Editing an antibody Fv against a bacterial KaiB domain-containing protein

The target is a bacterial KaiB domain-containing protein, possibly a single domain of it: MFQLRLYVAGQTQRSRDAMRDLSALLEATMAGRYSLVIVDVLKEPEQAREYDVFATPTLVKSNPPPVRKVVGNFRDPERVLAGLGMRP

The starting Fv, numbered sequentially along each chain, is: VH: QVQLVQSGAEVKKPGSSVKVSCKASGGTFSNFAISWVRQAPGQGLEWMGGILPIDGTTNYAQKFQGRVTITADESTSTAYMELSSLRSEDTAVYYCARDLMIPISGFPLLVDALDIWGQGTTVTVSS VL: QSALTQPASVSASPGQSITISCTGTSSNIEDYDSVSWYQQHPGKAPKLLIFDVSKRASGVSHRFSGSKSGNTASLTISGLQAEDEADYYCASYDDNDELVFGTGTKVTVL

Structure prediction before any mutation:
Amino acid sequence: MFQLRLYVAGQTQRSRDAMRDLSALLEATMAGRYSLVIVDVLKEPEQAREYDVFATPTLVKSNPPPVRKVVGNFRDPERVLAGLGMRP
Amino acid sequence: QVQLVQSGAEVKKPGSSVKVSCKASGGTFSNFAISWVRQAPGQGLEWMGGILPIDGTTNYAQKFQGRVTITADESTSTAYMELSSLRSEDTAVYYCARDLMIPISGFPLLVDALDIWGQGTTVTVSS
Amino acid sequence: QSALTQPASVSASPGQSITISCTGTSSNIEDYDSVSWYQQHPGKAPKLLIFDVSKRASGVSHRFSGSKSGNTASLTISGLQAEDEADYYCASYDDNDELVFGTGTKVTVL
Repeated sequence: MFQLRLYVAGQTQRSRDAMRDLSALLEATMAGRYSLVIVDVLKEPEQAREYDVFATPTLVKSNPPPVRKVVGNFRDPERVLAGLGMRP
Repeated sequence: QVQLVQSGAEVKKPGSSVKVSCKASGGTFSNFAISWVRQAPGQGLEWMGGILPIDGTTNYAQKFQGRVTITADESTSTAYMELSSLRSEDTAVYYCARDLMIPISGFPLLVDALDIWGQGTTVTVSS
Repeated sequence: QSALTQPASVSASPGQSITISCTGTSSNIEDYDSVSWYQQHPGKAPKLLIFDVSKRASGVSHRFSGSKSGNTASLTISGLQAEDEADYYCASYDDNDELVFGTGTKVTVL
């Protein structure tokens, strides 16, 4: 079970694009094997400090170890999976 | 099914304001945003701005910033667009349209597509 | 707000396929997957055909398909029918969260 956190800044274009692409990627590659929490840093800024998130969008894999982050966008599935330390 | 019903046609003089209403029937505002799009005669579509009725958050096209005010009344499921300082080039059909919100892991995500449109309101600005 | 560029008109015979281009920039089309396509018959409100570049709206014929390459999105209409004669608009959000429409394309069925 992969534990993932996506940090976004409200309903900006970058945030919406990230959520669309990430949702599609996770369902295509690991349906039923992940949990995803979305953190809106505009509403909950203190949660960004837990994983030292300084930019949005940022995807964090908090489990299994090690903690990994992918920053920017999630349009390229191979880049995202590699950044999380995962194979497709 | 949700429908968007707009107020009737308006004839206005330059310098005045117009306020167009857009009522959602068959549903509530809780699950979508409302955008306003206009179309001058023989011209294309032009986005003016939008609102999230649940919290009143607005986003205006830079072209209309300062002249357009978009509001919503959740208790009546009605959005409003007011355009001030009217000029002849503001003659157009004004549409409201829905941008649906869907949950992604409990987060209400805008689809970024206008899937239901009102019938349009013709505003004519003439001296 | 600069409009996305579309051809002014496209025509073909019934049964043929056509493709309508929609050209923008990195700040609206290339960097984001928010392209949508609308059909508008004379005197009527626009109707959503495609969203998220390639997803068909509910009830839209599989004859309509969307794609994107670089700064250009495309709408393809296969098996052209008389009722497809209409104006077609693309749209995409930009870096400023403004929705930008294309210039529009009139499709004529010969």

Every structure and every effect on binding described here is predicted by computation, not measured.

The first mutant combines heavy-chain p.Val111Thr + light-chain p.Asp97Arg. Val111 only grazes target Arg20, while Asp97 rests against target Thr12, hydrogen-bonds to the Gln13 backbone and forms a salt bridge with Arg16. Predicted binding is greatly reduced, and no reliable pose emerges. Reversing a charge beside Arg16 and making the CDR-H3 loop more polar could each be costly, but the pair does not separate them.

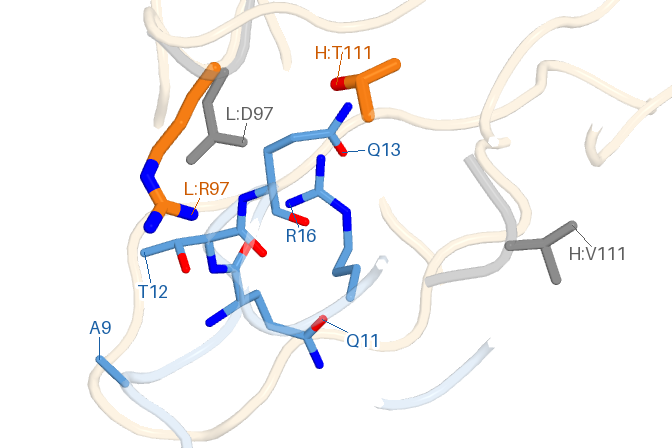
Light-chain p.Asp97Arg + heavy-chain p.Val111Thr are overlaid on the earlier pose near target Gln13 and Arg16, with old side chains gray, new ones orange and target residues blue. In every panel, a dashed line is a polar contact in that particular model; the text goes by what most predictions agree on, which may be fewer bonds.

Heavy-chain p.Phe107Ser replaces a CDR-H3 ring that lies against target Val8, Gln11, Met19 and Ile38. The mutant ranks lower, and its placement is uncertain. Serine is probably too small and polar to cover this largely hydrophobic patch.

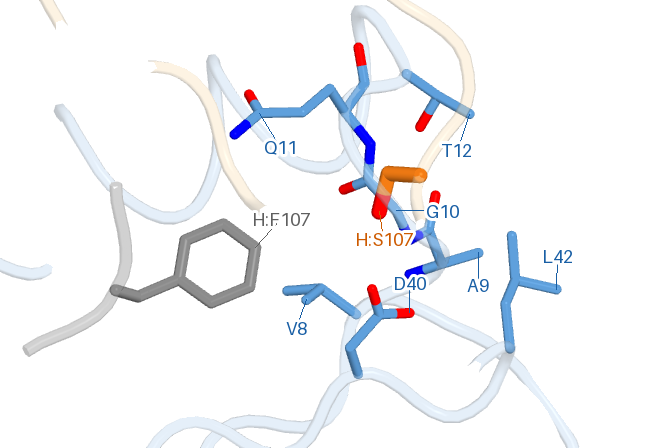
Heavy-chain p.Phe107Ser is overlaid on the earlier pose near target Val8, Gln11 and Asp40.

Heavy-chain p.Leu110Asn alters a residue in the same loop that leans on target Gln11 and Arg16. The edit is expected to reduce affinity sharply and yields no dependable model of the complex. Although both partners are polar, their side chains have hydrocarbon stretches, which leucine may cover better than an amide of similar size.

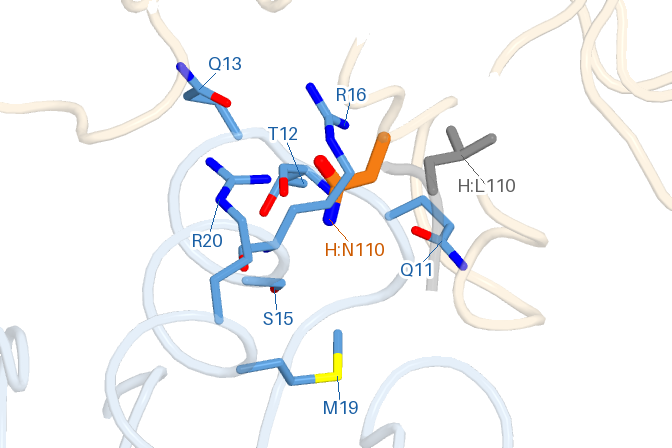
Heavy-chain p.Leu110Asn is overlaid on the earlier pose near target Gln11 and Arg16.

The next mutant carries heavy-chain p.Asn31Tyr + heavy-chain p.Phe107Tyr + light-chain p.Asp97Arg. Asn31, in CDR-H1, has no stable contact; Phe107 covers the patch around target Met19 and Ile38; and Asp97 pairs with target Arg16. Predicted binding is improved, and this becomes the incumbent.

The pose shifts. Heavy-chain Tyr31 meets target Lys43, and Tyr107 stays on Met19 and Ile38 while contacting and hydrogen-bonding to Asp40. Light-chain Arg97 has no stable partner. Heavy-chain Leu110 and Asp112 stop packing against target Arg16, and Asp112 loses its salt bridge to Arg20, though it keeps the one to Arg16. The tyrosines plausibly outweigh these losses, but no single edit can be credited. Evidently Arg97 is tolerable in this setting.

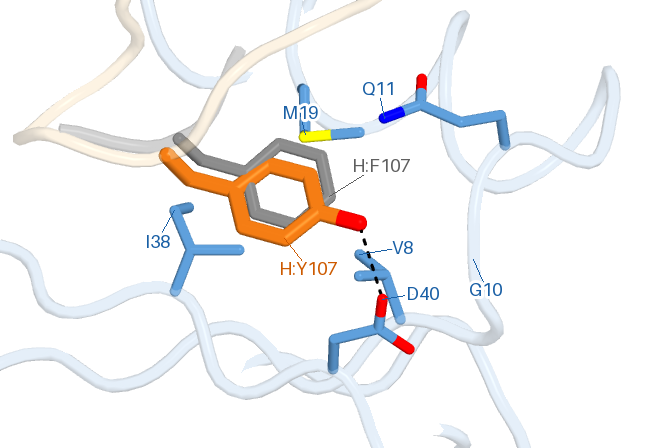
Heavy-chain p.Phe107Tyr is shown with target Met19, Ile38 and Asp40.

Heavy-chain p.Tyr107Ile + p.Leu109Trp + p.Asp112His changes three CDR-H3 residues. Tyr107 contacts target Met19, Ile38 and Asp40, Leu109 lies on Arg16 and Met19, and Asp112 makes the salt bridge to Arg16. The mutant ranks far lower and cannot be placed with confidence. The lost ring and hydroxyl, the bulk of tryptophan and the missing negative charge are all possible causes.

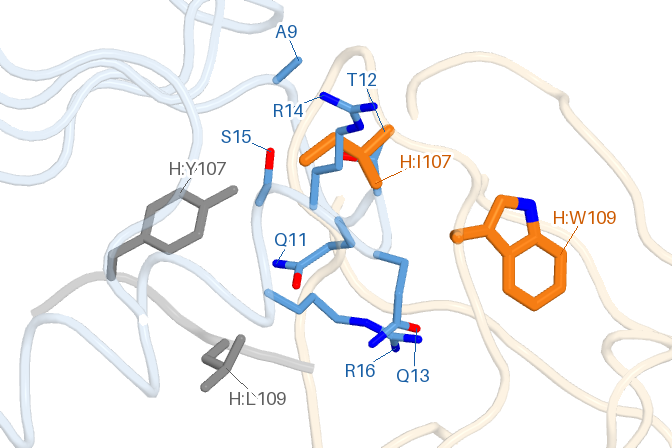
Heavy-chain p.Tyr107Ile + p.Leu109Trp are overlaid on the earlier pose near target Gln11 and Arg16.

Heavy-chain p.Ser105Lys exchanges a small CDR-H3 residue that hydrogen-bonds to the backbone of target Leu36. Predicted binding is much reduced. Lysine lies along target Tyr34 and Leu36, but the hydrogen bond disappears and heavy-chain Ile104 loses contact with target Ile38. A flexible, charged side chain seems a poor match for this exposed stretch of strand residues with their largely nonpolar surfaces.

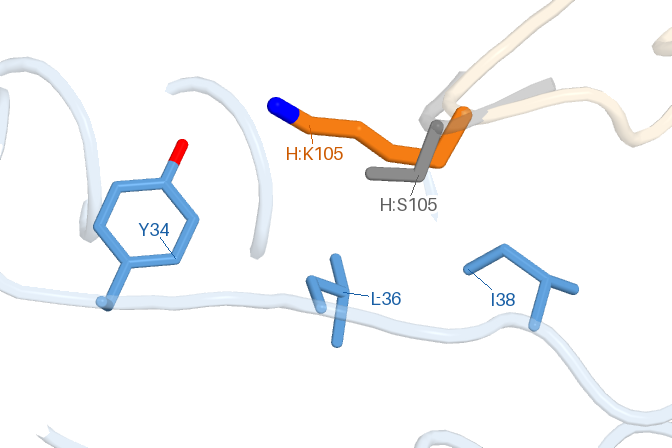
Heavy-chain p.Ser105Lys is shown with target Tyr34, Leu36 and Ile38.

Heavy-chain p.Ser105Thr + p.Pro108Ser involves the same serine, bonded to target Leu36, and a proline whose backbone hydrogen-bonds to target Gln11. A large drop in affinity is predicted, with no trustworthy pose. Proline restricts the backbone and may hold the loop in its binding shape, although the branching of threonine could also interfere.

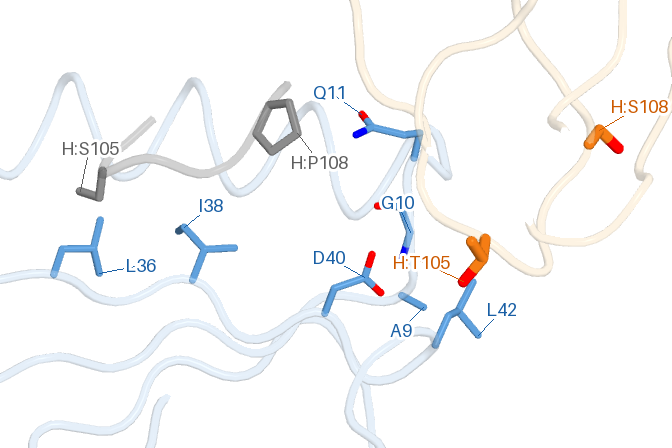
Heavy-chain p.Ser105Thr + p.Pro108Ser are overlaid on the earlier pose near target Gln11, Leu36 and Ile38.

In heavy-chain p.Pro108Gly + p.Leu109Ile, the proline bonded to target Gln11 changes along with the leucine resting on target Arg16 and Met19. This mutant ranks far below the incumbent, and its position is unresolved. Glycine may loosen the loop, and isoleucine branches closer to the backbone than leucine does. Both mutants lacking Pro108 fare badly, but each carries a second edit.

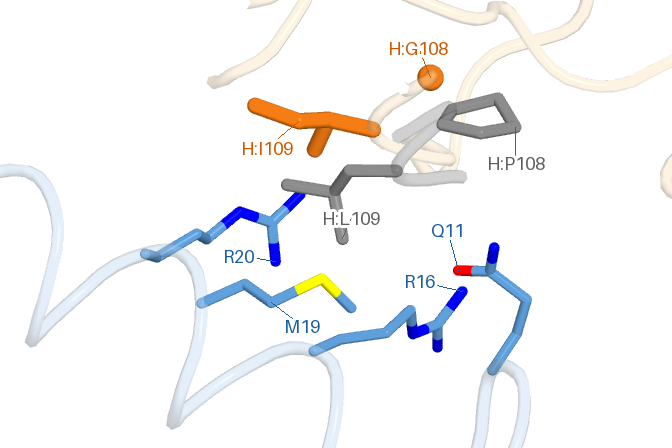
Heavy-chain p.Pro108Gly + p.Leu109Ile are overlaid on the earlier pose near target Gln11, Arg16 and Met19.

Heavy-chain p.Leu52Gln + light-chain p.Tyr32Lys alters residues in CDR-H2 and CDR-L1, neither of which consistently touches the target in the incumbent. The pair is expected to enhance affinity greatly and is carried forward. Gln52 hydrogen-bonds to the backbone of target Gln11, while Lys32 makes no lasting contact. An amide that reaches a backbone group is the visible explanation, though an indirect contribution from the lysine cannot be excluded.

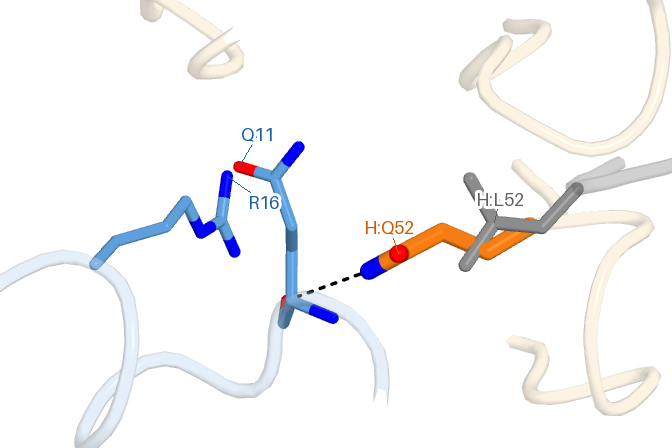
Heavy-chain p.Leu52Gln is shown with target Gln11 and Arg16.

Heavy-chain p.Asp55Met changes a CDR-H2 residue that just brushes target Leu42. Predicted binding is essentially unchanged, so the incumbent stays. Methionine settles against target Gly10 and Gln11, a reminder that added contact need not bring a better rank.

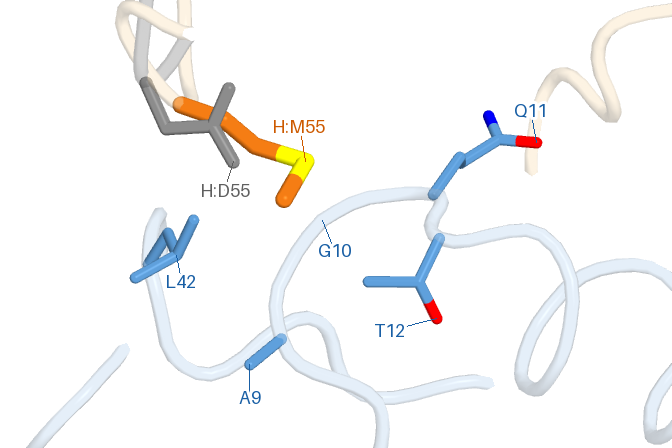
Heavy-chain p.Asp55Met is shown with target Gly10, Gln11 and Leu42.

Next comes heavy-chain p.Ile104Val + light-chain p.Arg97Pro. In the incumbent, Ile104 touches target Met19 and Ser23, and Arg97 now hydrogen-bonds to target Gln13 while sitting near the like charge of Arg16. The mutant ranks about level and is not kept. Val104 contacts target Ile38 instead, and Pro97 has no regular partner. Losing a hydrogen bond may offset relief from repulsion, or both positions may simply be permissive.

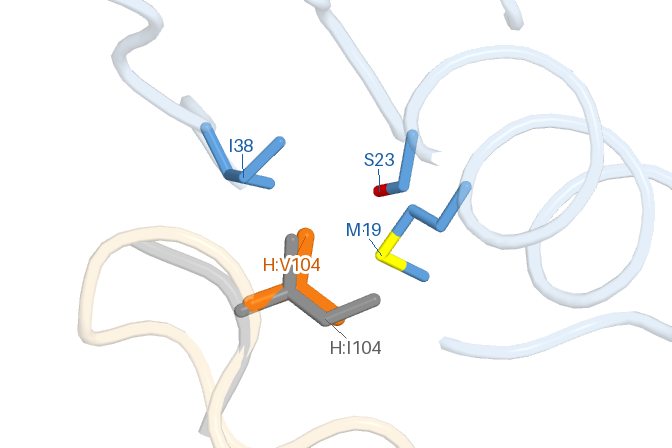
Heavy-chain p.Ile104Val is shown with target Met19, Ser23 and Ile38.

Heavy-chain p.Ser30Asn + p.Ile104Leu + p.Leu110Val makes three conservative exchanges. Ser30 hydrogen-bonds to target Lys43, Ile104 lies on Met19 and Ser23, and Leu110 packs against Gln11 and Arg16, with a backbone hydrogen bond to Gln11. Predicted binding is strongly reduced. The Fv adopts a different pose, in which Asn30 has no stable contact, Leu104 sits on target Val8, Gly10, Gln11 and Met19, and Val110 scarcely reaches Gln11 and Arg16. Similar chemistry apparently does not ensure a similar fit.

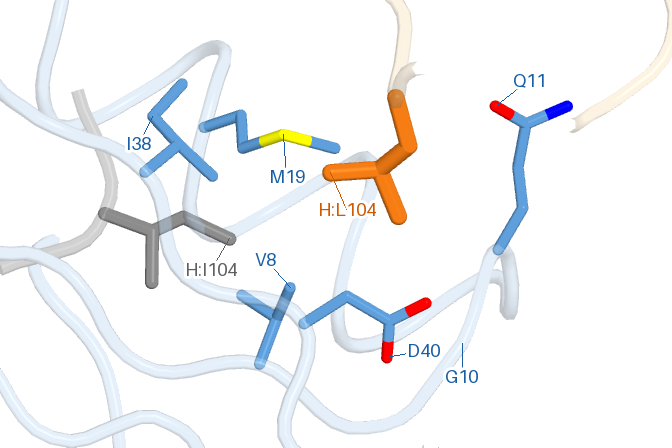
Heavy-chain p.Ile104Leu is shown near target Val8, Gln11 and Met19, with the earlier binder overlaid on the new pose.

Heavy-chain p.Leu110Val is then made alone, shortening the side chain that lies on target Gln11 and Arg16. It ranks far lower, with no credible pose, so this edit could by itself account for the preceding result. Since asparagine also fares badly here, the site seems to need both the reach and the nonpolar character of leucine.

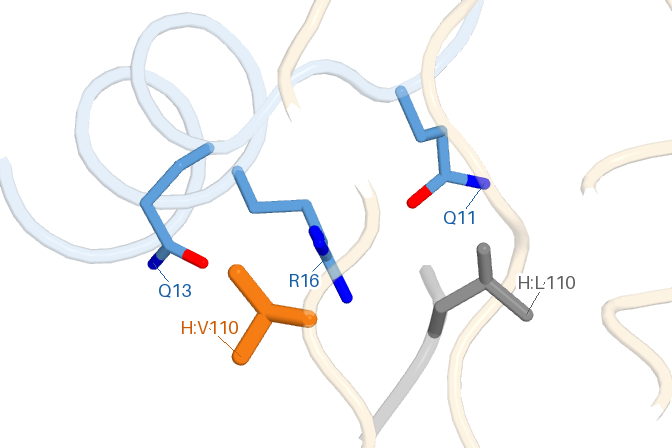
Heavy-chain p.Leu110Val is overlaid on the earlier pose near target Gln11, Gln13 and Arg16.

Heavy-chain p.Ser105Tyr returns to the serine that hydrogen-bonds to the target Leu36 backbone. The edit is expected to enhance affinity, and the mutant becomes the incumbent. Tyrosine gives up that bond but packs against target Ser23, Tyr34, Leu36 and Ile38, and hydrogen-bonds to Ser23 and Tyr34. The contrast with lysine suggests that size alone is not enough: a rigid, uncharged ring can cover the surface between helix and strand while its hydroxyl finds polar partners.

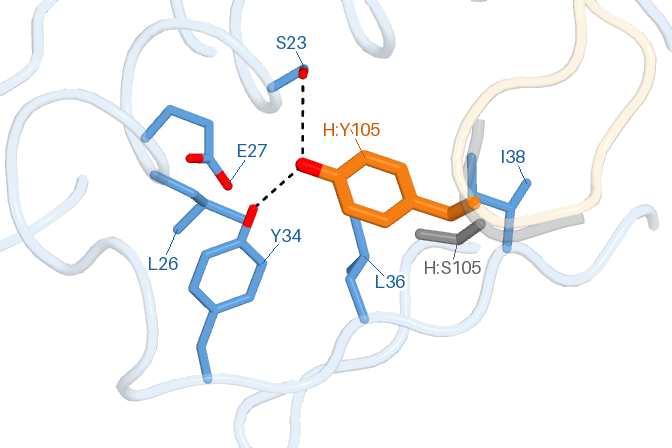
Heavy-chain p.Ser105Tyr is shown with target Ser23, Tyr34, Leu36 and Ile38.

Heavy-chain p.Ile54Asn + p.Asp55Trp alters two CDR-H2 neighbors. Ile54 rests on target Leu42 and Lys43, and Asp55 lightly touches Leu42. Predicted binding is greatly reduced, and the incumbent stands. In the different pose that results, Asn54 has no stable contact and Trp55 lies on target Glu27. Because position 55 tolerates methionine, losing the hydrophobic contact of Ile54 is a reasonable suspect, but tryptophan may also be too bulky.

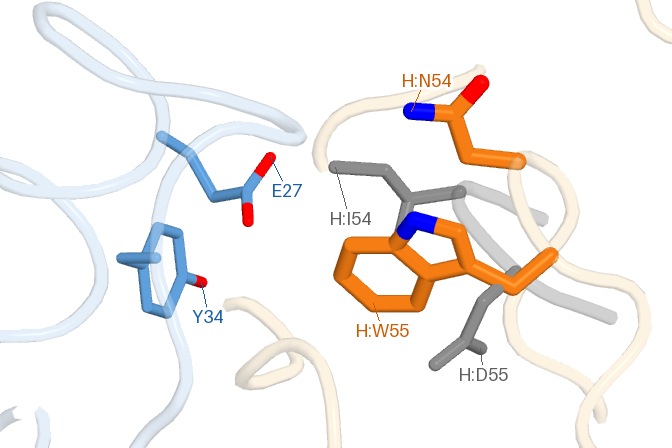
Heavy-chain p.Ile54Asn + p.Asp55Trp are shown with target Glu27 and Tyr34, with the earlier binder overlaid on the new pose.

The best design therefore carries heavy-chain p.Asn31Tyr + p.Leu52Gln + p.Ser105Tyr + p.Phe107Tyr and light-chain p.Tyr32Lys + p.Asp97Arg. It ranks far higher than the starting Fv, and its interface is modelled with confidence.

Its sequence is: VH: QVQLVQSGAEVKKPGSSVKVSCKASGGTFSYFAISWVRQAPGQGLEWMGGIQPIDGTTNYAQKFQGRVTITADESTSTAYMELSSLRSEDTAVYYCARDLMIPIYGYPLLVDALDIWGQGTTVTVSS VL: QSALTQPASVSASPGQSITISCTGTSSNIEDKDSVSWYQQHPGKAPKLLIFDVSKRASGVSHRFSGSKSGNTASLTISGLQAEDEADYYCASYDDNRELVFGTGTKVTVL

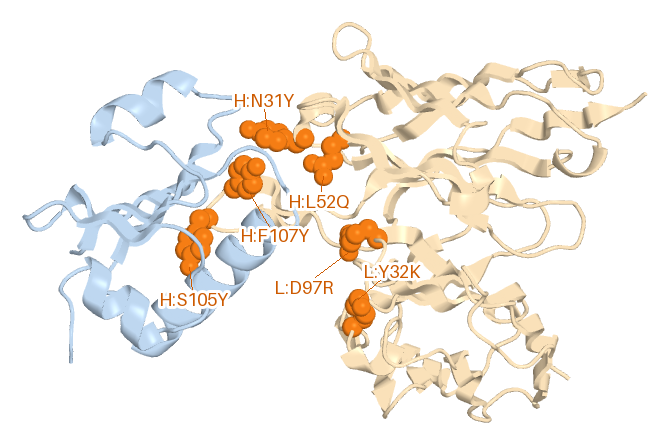
The whole final complex is shown with the target pale blue, the binder pale orange and the side chains that differ from the start as orange spheres.

Against this target, the predictions favor an interface carried by the heavy chain, especially CDR-H3. They favor aromatic side chains with hydroxyls at heavy-chain positions 105 and 107: Tyr105 on target Ser23, Tyr34, Leu36 and Ile38, and Tyr107 on Met19 and Ile38 with a hydrogen bond to Asp40. Target Gln11 is a hydrogen-bonding hub, served by heavy-chain Gln52 and the backbones of Pro108 and Leu110. Leucine is preferred at 110. With less direct evidence, so are heavy-chain Pro108, Leu109 over target Arg16 and Met19, and Asp112 opposite Arg16. Heavy-chain Ser30, Tyr31 and Ile54 hold the target loop at Leu42 and Lys43.

Heavy-chain positions 55 and 104 and light-chain position 97 appear to allow some variation. The predictions disfavor lysine at heavy-chain 105, serine at 107, a shorter or polar side chain at 110, and combinations that remove Pro108 or Ile54.